# Ranking minibinder variants against a Bacillus DUF2283 protein

Target, a DUF2283 domain-containing protein from Bacillus: MNIFISFDAEADMGYIALTERRAGSVSATDDIGDTALSADFDRHQRIIGVEFPGDEAPEIARLGTLTGRKYKLEPAYLNGTHVRRFRPTAQEAVKTLCVNGVQFYFADHDGRHFIGFDVMERAKKSE

Starting minibinder, 63 residues: YSEEIKRLVLQQLEFIVDKIEFFRARGDTERVRRWKKRFERIVYPYGHLVNPEILQRLIERIS

This is the structural model for those sequences.
């Protein structure tokens, strides 16, 4: 599973695309808890992208380019569940928030230092 | 430039315009302002890779 990270340093704004960025794909947008992150949802309520302030995720922001750079998510286990993991640093997660099958990790209690996420893999079913 | 780069630039600009319209409809003027700046930063170096008629329609949608 691949993601695209873009970052506009002049605007201090980053975006992680979990799916291909297509016009009309966004059905809803909402804040992630009380953090400065916001998630874009498709018509099936799946997270397809995350907007983040660069100063609240400096380790992720430096991985982005203006037009976007591709990164591969690593396979991992989380509590016996297969996940695709994006954790570019070894910083300990102090706060977690799970929204629609994505678990977001923060290095601080207030959620002002975003350090990565896990995407829960759905059990593969032919139905 | 390759056709893949041209496709990615157009795709990104269309997505940005969609975000601007979404936030404008919700009255979120701060996010509208931020996404408009992002649109401009991509158009300045890469706008020439996009069909001029398409680019003009995108610019009109966010004006």
């Amino acid at each position: 599973m691949n993601i695209f990270i873009s970052f506009d340093a002049e605007a201090d704004m980053g975006y992680i695309a979990l799916t291909e960025r297509r016009a009309g794909s966004v059905s809803a947008t909402d804040d992630i808890g009380d953090t400065a992150l916001s998630a874009d949802f498709d018509r099936h309520q799946r997270i397809i992208g995350v907007e983040f302030p660069g100063d609240e995720a400096p380790e992720i922001a430096r991985l982005g380019t203006l037009t976007g750079r591709k990164y591969k998510l690593e396979p991992a286990y989380l509590n016996g569940t297969h996940v695709r993991r994006f954790r570019p640093t070894a910083q300990e997660a102090v706060k977690t928030l799970c929204v629609n099958g994505v678990q977001f990790y923060f290095a601080d209690h207030d959620g002002r230092h975003f350090i990565g996420f896990d995407v829960m893999e759905r059990a593969k079913k032919s139905e | 430039y390759s056709e893949e780069i041209k496709r990615l630039v157009l795709q990104q600009l269309e997505f940005i315009v969609d975000k601007i319209e979404f936030f404008r409809a919700r009255g979120d003027t701060e996010r509208v302002r931020r996404w408009k700046k992002r649109f401009e930063r991509i158009v300045y170096p890469y706008g020439h890779l996009v069909n001029p008629e398409i680019l003009q329609r995108l610019i009109e949608r966010i004006s």

The target's site combines strands bearing M13, Y15, T29 and the acidic D8, D40 and E51 with loops at E10–A11, E20–V26 and L66–T67. The binder meets it with its first two helices and a loop.

All structures here, and all verdicts on whether binding rises, falls or holds, are computed rather than measured. Each design mutates the best binder so far, the incumbent, and is compared with it.

## 1. I42F

Binder I42, in helix 2, rests against target L66. Does I42F undermine what the incumbent does well?

Prediction: No, it keeps pace. The ring reaches target T67 as well as L66, but binder Q12 loses its hold on both, so gain and loss may cancel. The starting design stays.

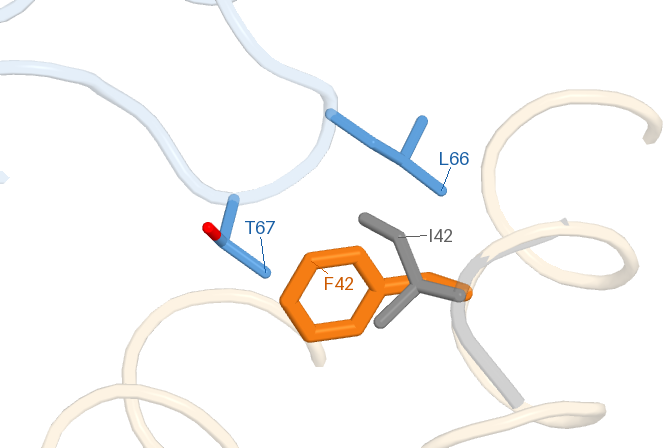
I42F beside target L66 and T67, with the old side chain gray, the new one orange and target residues blue. In every panel, a dashed line is a polar contact in that particular model; only those that persist from model to model count as bonds in the text.

## 2. F15Q

Binder F15, in helix 1, lies against target Y15, R21 and V26. Does F15Q leave binding unchanged?

Prediction: No, computed binding goes down. The variant cannot be placed reliably on the target; glutamine probably lacks the broad nonpolar face this patch suits. F15 stays.

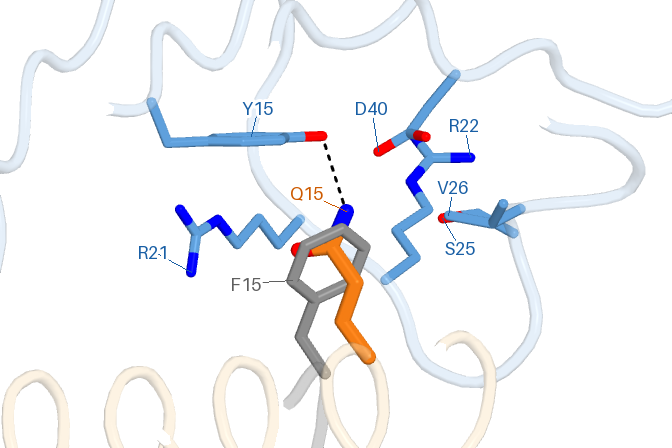
F15Q with target Y15, R21 and V26.

## 3. R38L

Binder R38, in helix 2, hydrogen-bonds to target S6, touches M13 and sits near the target's positively charged R21. Does R38L improve binding?

Prediction: Yes, modelled binding rises sharply. Leucine keeps the M13 contact, and binder K37 now meets target E10 and A11. Removing charge repulsion while retaining nonpolar packing likely outweighs the lost hydrogen bond. This design becomes the incumbent.

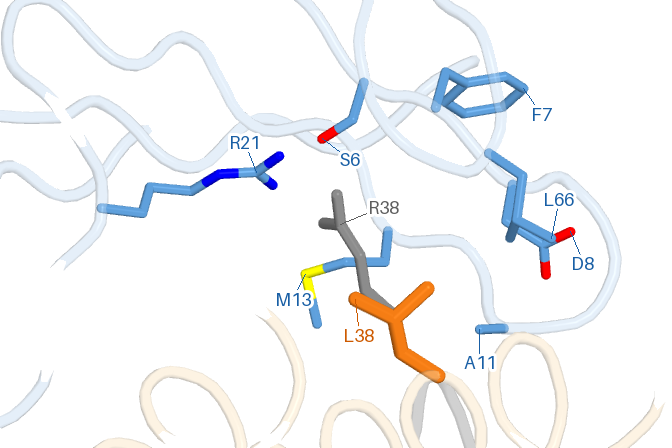
R38L with target S6, A11, M13 and R21.

## 4. F15A

Binder F15 now touches target R22 as well as Y15, R21 and V26. What is the net effect of F15A?

Prediction: A large loss in expected binding, with no dependable bound arrangement. Alanine presumably leaves the ring's space empty. Together with F15Q, this argues for a large hydrophobic residue, and F15 remains.

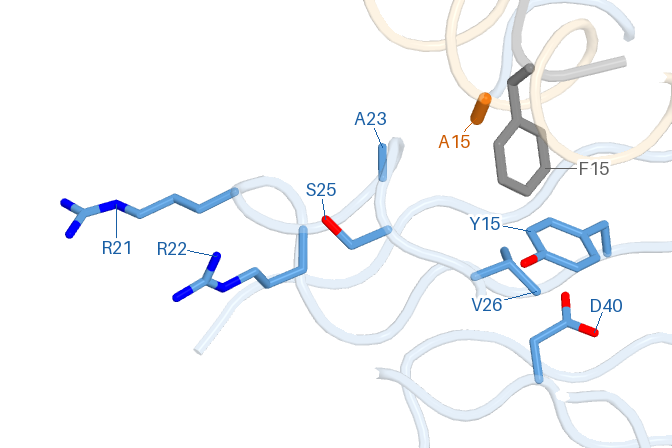
F15A with target Y15, R21, R22 and V26.

## 5. F22Y and R31K

Binder F22, in helix 1, covers target A28 and T29; binder R31, in helix 2, forms salt bridges with target D31 and E51. Were the binder to carry F22Y and R31K, how would it fare?

Prediction: Likely better than the incumbent. Tyrosine keeps the packing and hydrogen-bonds to the backbone of target T29, a residue binder K19 now also bonds to. Lysine retains target E51 and trades D31 for a hydrogen bond to S38. The added polar contacts may explain the gain, though neither mutation is isolated. Both carry forward.

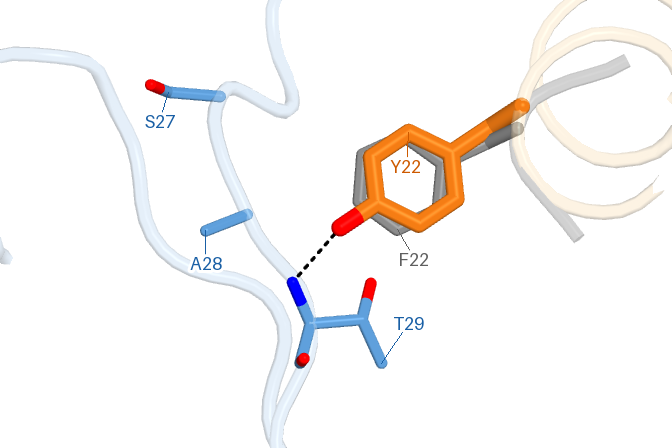
F22Y with target S27, A28 and T29.

## 6. E14I and Y22H

Binder E14, in helix 1, grazes target A23, while binder Y22 holds target A28 and T29. Do E14I and Y22H undermine the incumbent?

Prediction: Yes, severely. Isoleucine settles against A23 and binder K19 pairs with target E51, but histidine loses A28 and the T29 backbone bond. Binder Q11 also releases target E20 and R21. The smaller ring may fall short, though either mutation could be responsible. Neither is kept.

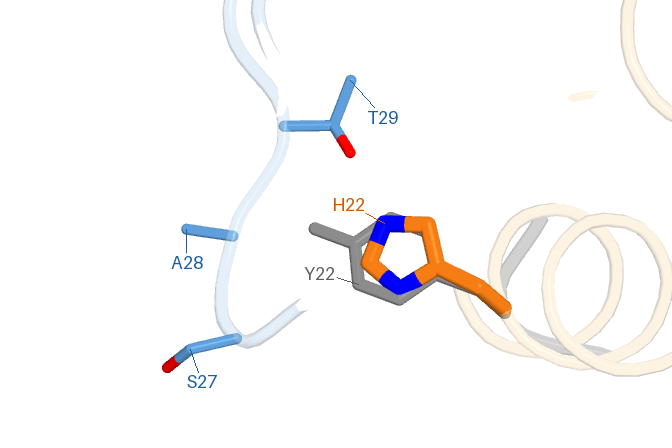
Y22H with target S27, A28 and T29.

## 7. Y46V

Binder Y46, in the loop after helix 2, leans on target T67. Does Y46V leave binding unchanged?

Prediction: No, computed binding drops steeply. Valine makes no lasting target contact, and binder Q11, K19 and K37 also lose contacts. It is probably too short to steady this edge of the interface. Y46 stays.

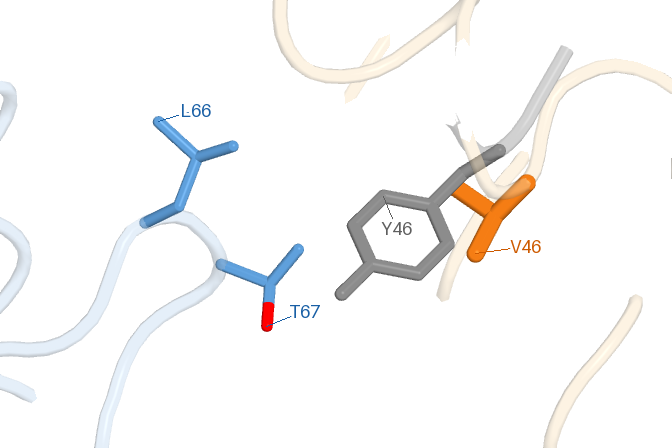
Y46V with target L66 and T67.

## 8. K37N

Binder K37, in helix 2, lies along target E10 and A11. Does K37N make the binder bind better?

Prediction: No, it is expected to bind far worse. Asparagine keeps only A11. Lysine's reach and positive charge plausibly suit the acidic E10, although so small a contact change hardly explains so large a loss. K37 stays.

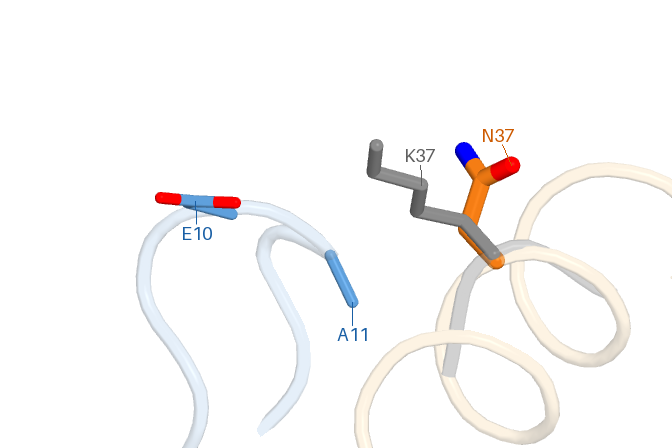
K37N with target E10 and A11.

## 9. Q12D and K31N

Binder Q12, in helix 1, touches target R21 and T67; binder K31 engages target S38 and E51. What is the net effect of Q12D with K31N?

Prediction: A net loss in modelled binding. Aspartate forms a salt bridge with R21 but leaves T67, and asparagine scarcely reaches E51. The shorter side chains seem to give up more than they gain, even with binder R34 now bridging to target E51. Both are dropped.

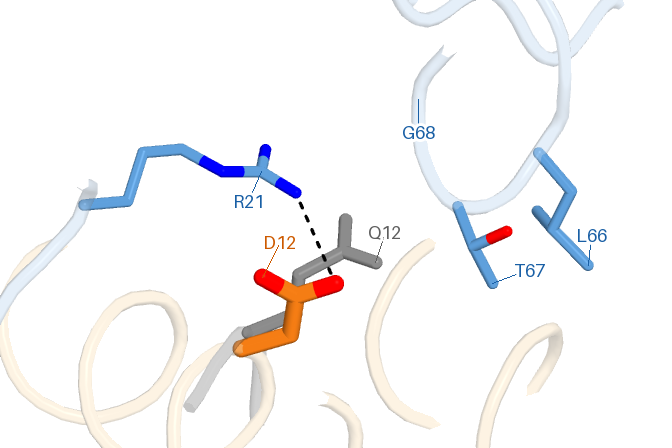
Q12D with target R21 and T67.

## 10. W35N

Binder W35, in helix 2, covers target M13 and Y15. Were the binder to carry W35N, how would it fare?

Prediction: Likely far worse than the incumbent. Asparagine finds no steady partner, and binder Q11 loses target E20 and R21. New contacts with target F4, D8 and K70 apparently cannot replace a broad ring over this hydrophobic strand surface. W35 stays.

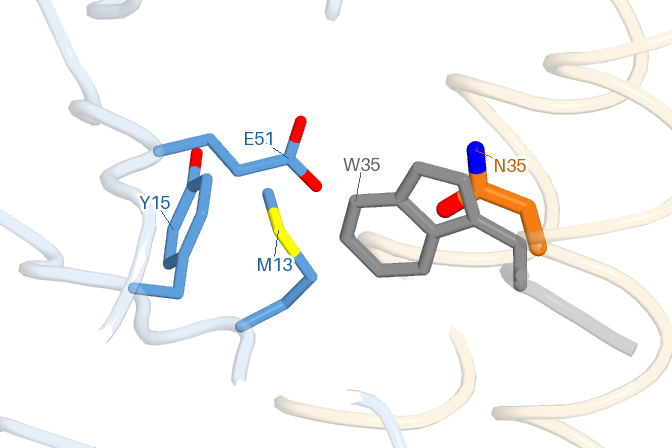
W35N with target M13, Y15 and E51.

## 11. Y46E

Binder Y46 rests against target T67. Does Y46E undermine the incumbent?

Prediction: Yes, it does. Glutamate only brushes T67. Like valine, it lacks a ring, which suggests that tyrosine's flat surface matters here. The incumbent stands.

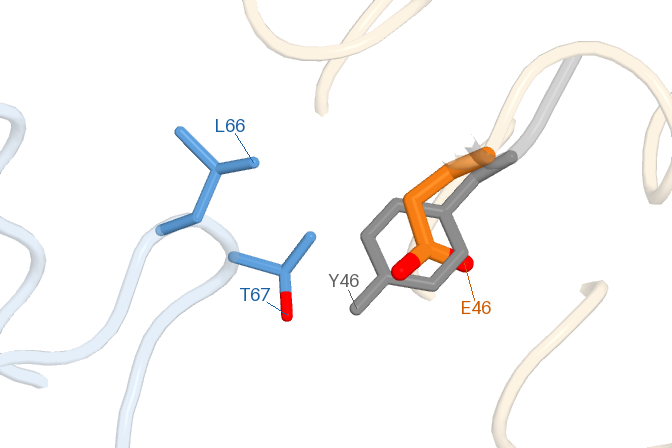
Y46E with target L66 and T67.

## 12. Q12L and W35Y

Binder Q12 contacts target R21 and T67, and binder W35 contacts target M13 and Y15. Do Q12L and W35Y leave binding unchanged?

Prediction: No, computed binding falls greatly. The complex is too uncertain for its contacts to be read. Losing a polar amide, shrinking the aromatic side chain, or both could be the cause. Neither mutation is kept.

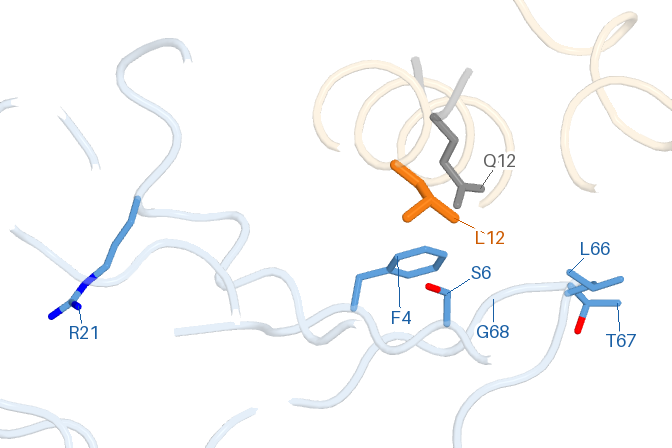
Q12L with target R21, L66 and T67.

## 13. Q12N and K31R

Binder Q12 spans target R21 and T67, while binder K31 bonds to target S38 and E51. Do Q12N and K31R improve binding?

Prediction: No, expected binding stays about the same. Asparagine hydrogen-bonds to target R21 and the T67 backbone, and arginine forms salt bridges with target D31 and E51. Preserving an amide and a positive charge probably keeps both roles filled. The incumbent is retained.

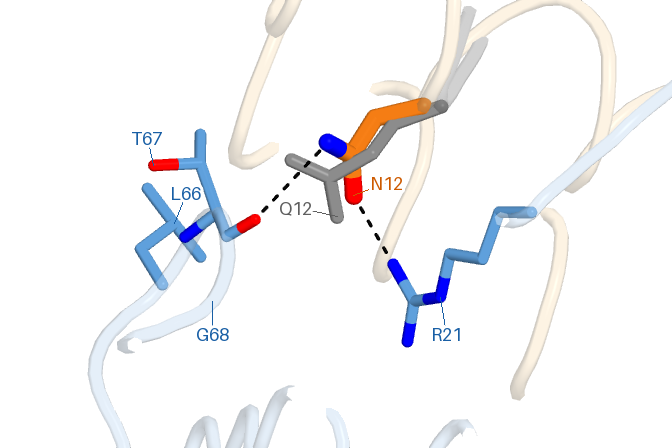
Q12N with target R21 and T67.

## 14. I5F and Q11N

In helix 1, binder I5 has no consistent target contact, while binder Q11 hydrogen-bonds to target E20 and touches R21. What is the net effect of I5F with Q11N?

Prediction: A net gain in modelled binding. Binder F5 and L8 now rest on target T67, while asparagine only skims E20 and R21. The new packing may outweigh the lost hydrogen bond, but the mutations are not tested separately. Both enter the incumbent.

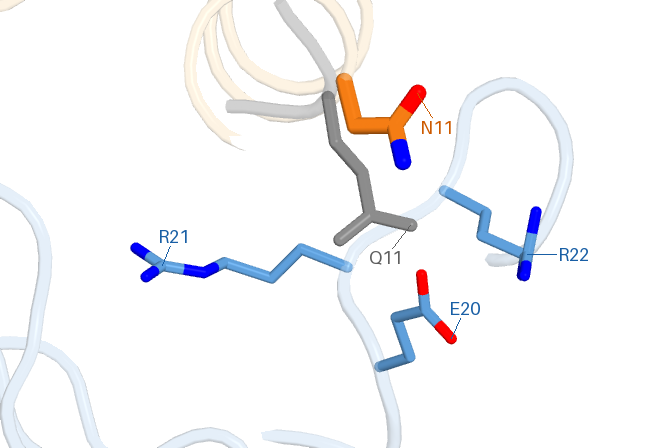
Q11N with target E20, R21 and R22.

## 15. K19T and K37Y

Binder K19, in helix 1, hydrogen-bonds to target T29 and forms a salt bridge with D40; binder K37 touches target E10 and A11. How would a binder carrying K19T and K37Y fare?

Prediction: Likely far worse than the incumbent, and no trustworthy placement emerges. Each mutation removes a positive charge beside a target acid, a plausible cause, though their shares are unknown. Both lysines stay.

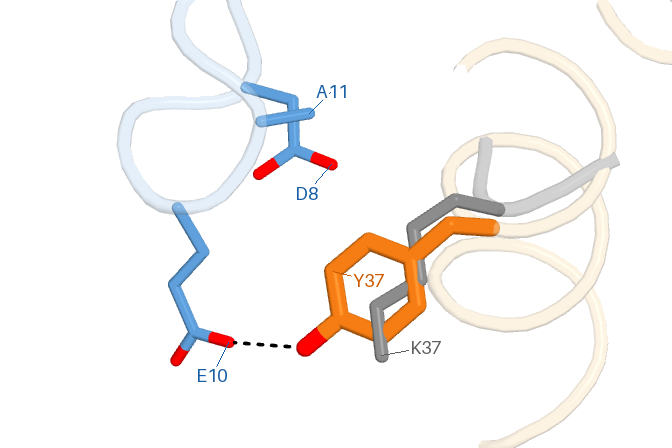
K37Y with target D8, E10 and A11.

## 16. Q12I and L38D

Binder Q12 touches target R21 and T67, now bonding to the latter's backbone; binder L38 sits on target A11 and M13. Do Q12I and L38D undermine the incumbent?

Prediction: Yes, badly. Isoleucine keeps the packing without the hydrogen bond, and binder L8 leaves target T67. Aspartate gives up leucine's contacts and puts a negative charge near target D8. Repulsion likely contributes, although Q12I may too. Neither carries forward.

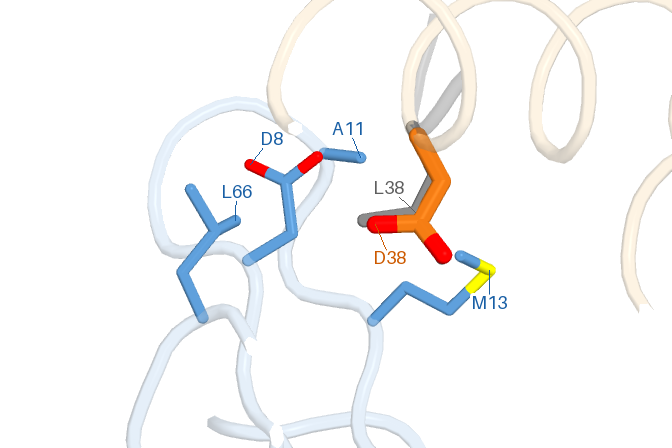
L38D with target D8, A11 and M13.

## 17. K19R and R41G

Binder K19 engages target T29 and D40, and binder R41, in helix 2, forms salt bridges with target D8 and E10. Do K19R and R41G leave binding unchanged?

Prediction: No, computed binding goes down. Binder R19 keeps lysine's partners and adds target V26, but glycine loses the salt bridges, and binder L8, K37 and L38 shed contacts. Glycine can also loosen a helix, making R41G the likelier, though unproven, cause. Both are dropped.

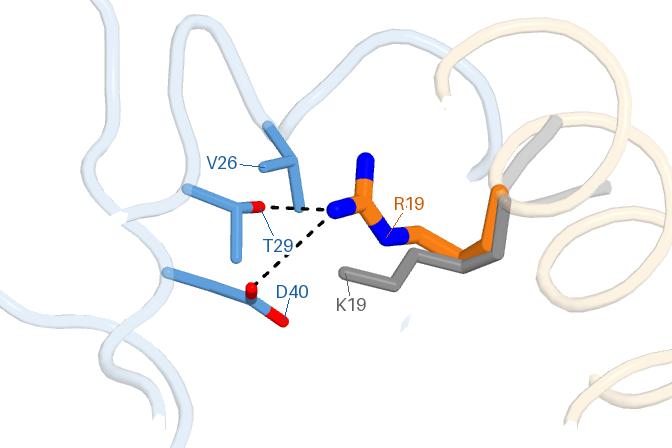
K19R with target V26, T29 and D40.

## 18. L38I and Y46F

Binder L38 meets target A11 and M13, and binder Y46 meets target T67. Do L38I and Y46F improve binding?

Prediction: No, the design is expected to bind worse. Both new residues keep those partners, and isoleucine adds target D8. Elsewhere contacts shuffle: binder K19 trades target T29 for E51, and binder W35 loses target M13. These shifts give no clear explanation. The incumbent stands.

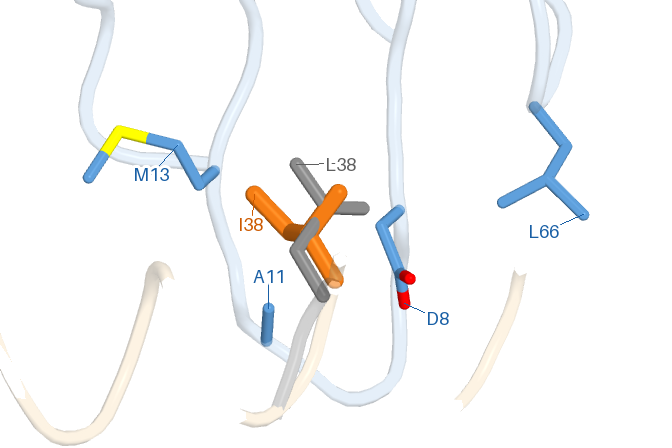
L38I with target D8, A11 and M13.

## 19. E14I and R34K

Binder E14 lightly contacts target A23, and binder R34, in helix 2, forms a salt bridge with target E51. What is the net effect of E14I with R34K?

Prediction: A large loss in modelled binding. Isoleucine rests on A23, and lysine keeps the bridge while adding target M13, so local contacts do not explain it. Binder Q12 and K19 lose hydrogen bonds to target T67 and T29, respectively, which may contribute. Neither mutation is kept.

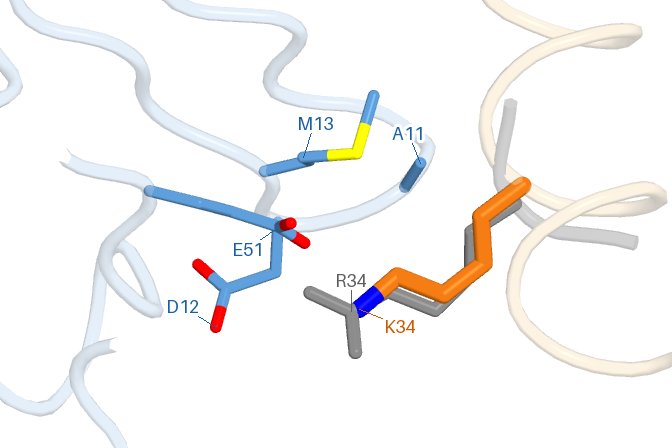
R34K with target M13 and E51.

## What does this target want from a binder?

The best overall is design 14, which carries I5F, Q11N, F22Y, R31K and R38L. It is predicted to bind far better than the start, and its interface is modelled with confidence.

Its sequence: YSEEFKRLVLNQLEFIVDKIEYFRARGDTEKVRRWKKLFERIVYPYGHLVNPEILQRLIERIS

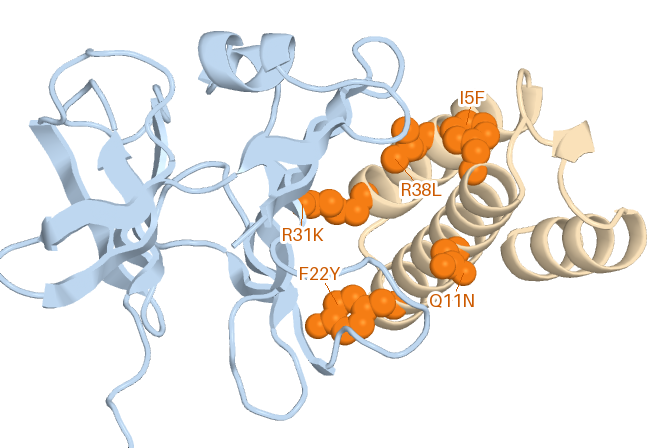
The whole final complex, with the target pale blue, the binder pale orange and side chains that differ from the start as orange spheres.

The predictions favor large aromatics at the center: binder F15 against target Y15, R21, R22 and V26, and binder W35 over target M13 and Y15. Binder position 38 does best with leucine, probably because a charge of either sign meets a like charge, target R21 or D8.

Around that center, they favor long, positive side chains facing the target's acids: binder K19 at D40, K31 and R34 at E51, K37 at E10, and R41 at D8 and E10. At the edges, they favor binder Y22 against target A28 and T29, and binder F5, L8 and Y46 around target T67, with an amide at binder position 12. Support for F15, W35, K37, L38 and Y46 comes from single mutations; the rest depends on paired mutations or contacts alone.

The predictions argue against replacing the binder's interface rings with small or polar residues, charging position 38, or stripping away its positive side chains. E14I appears only in designs ranked far worse, though never alone, and even conservative pairs such as L38I with Y46F can lower expected binding.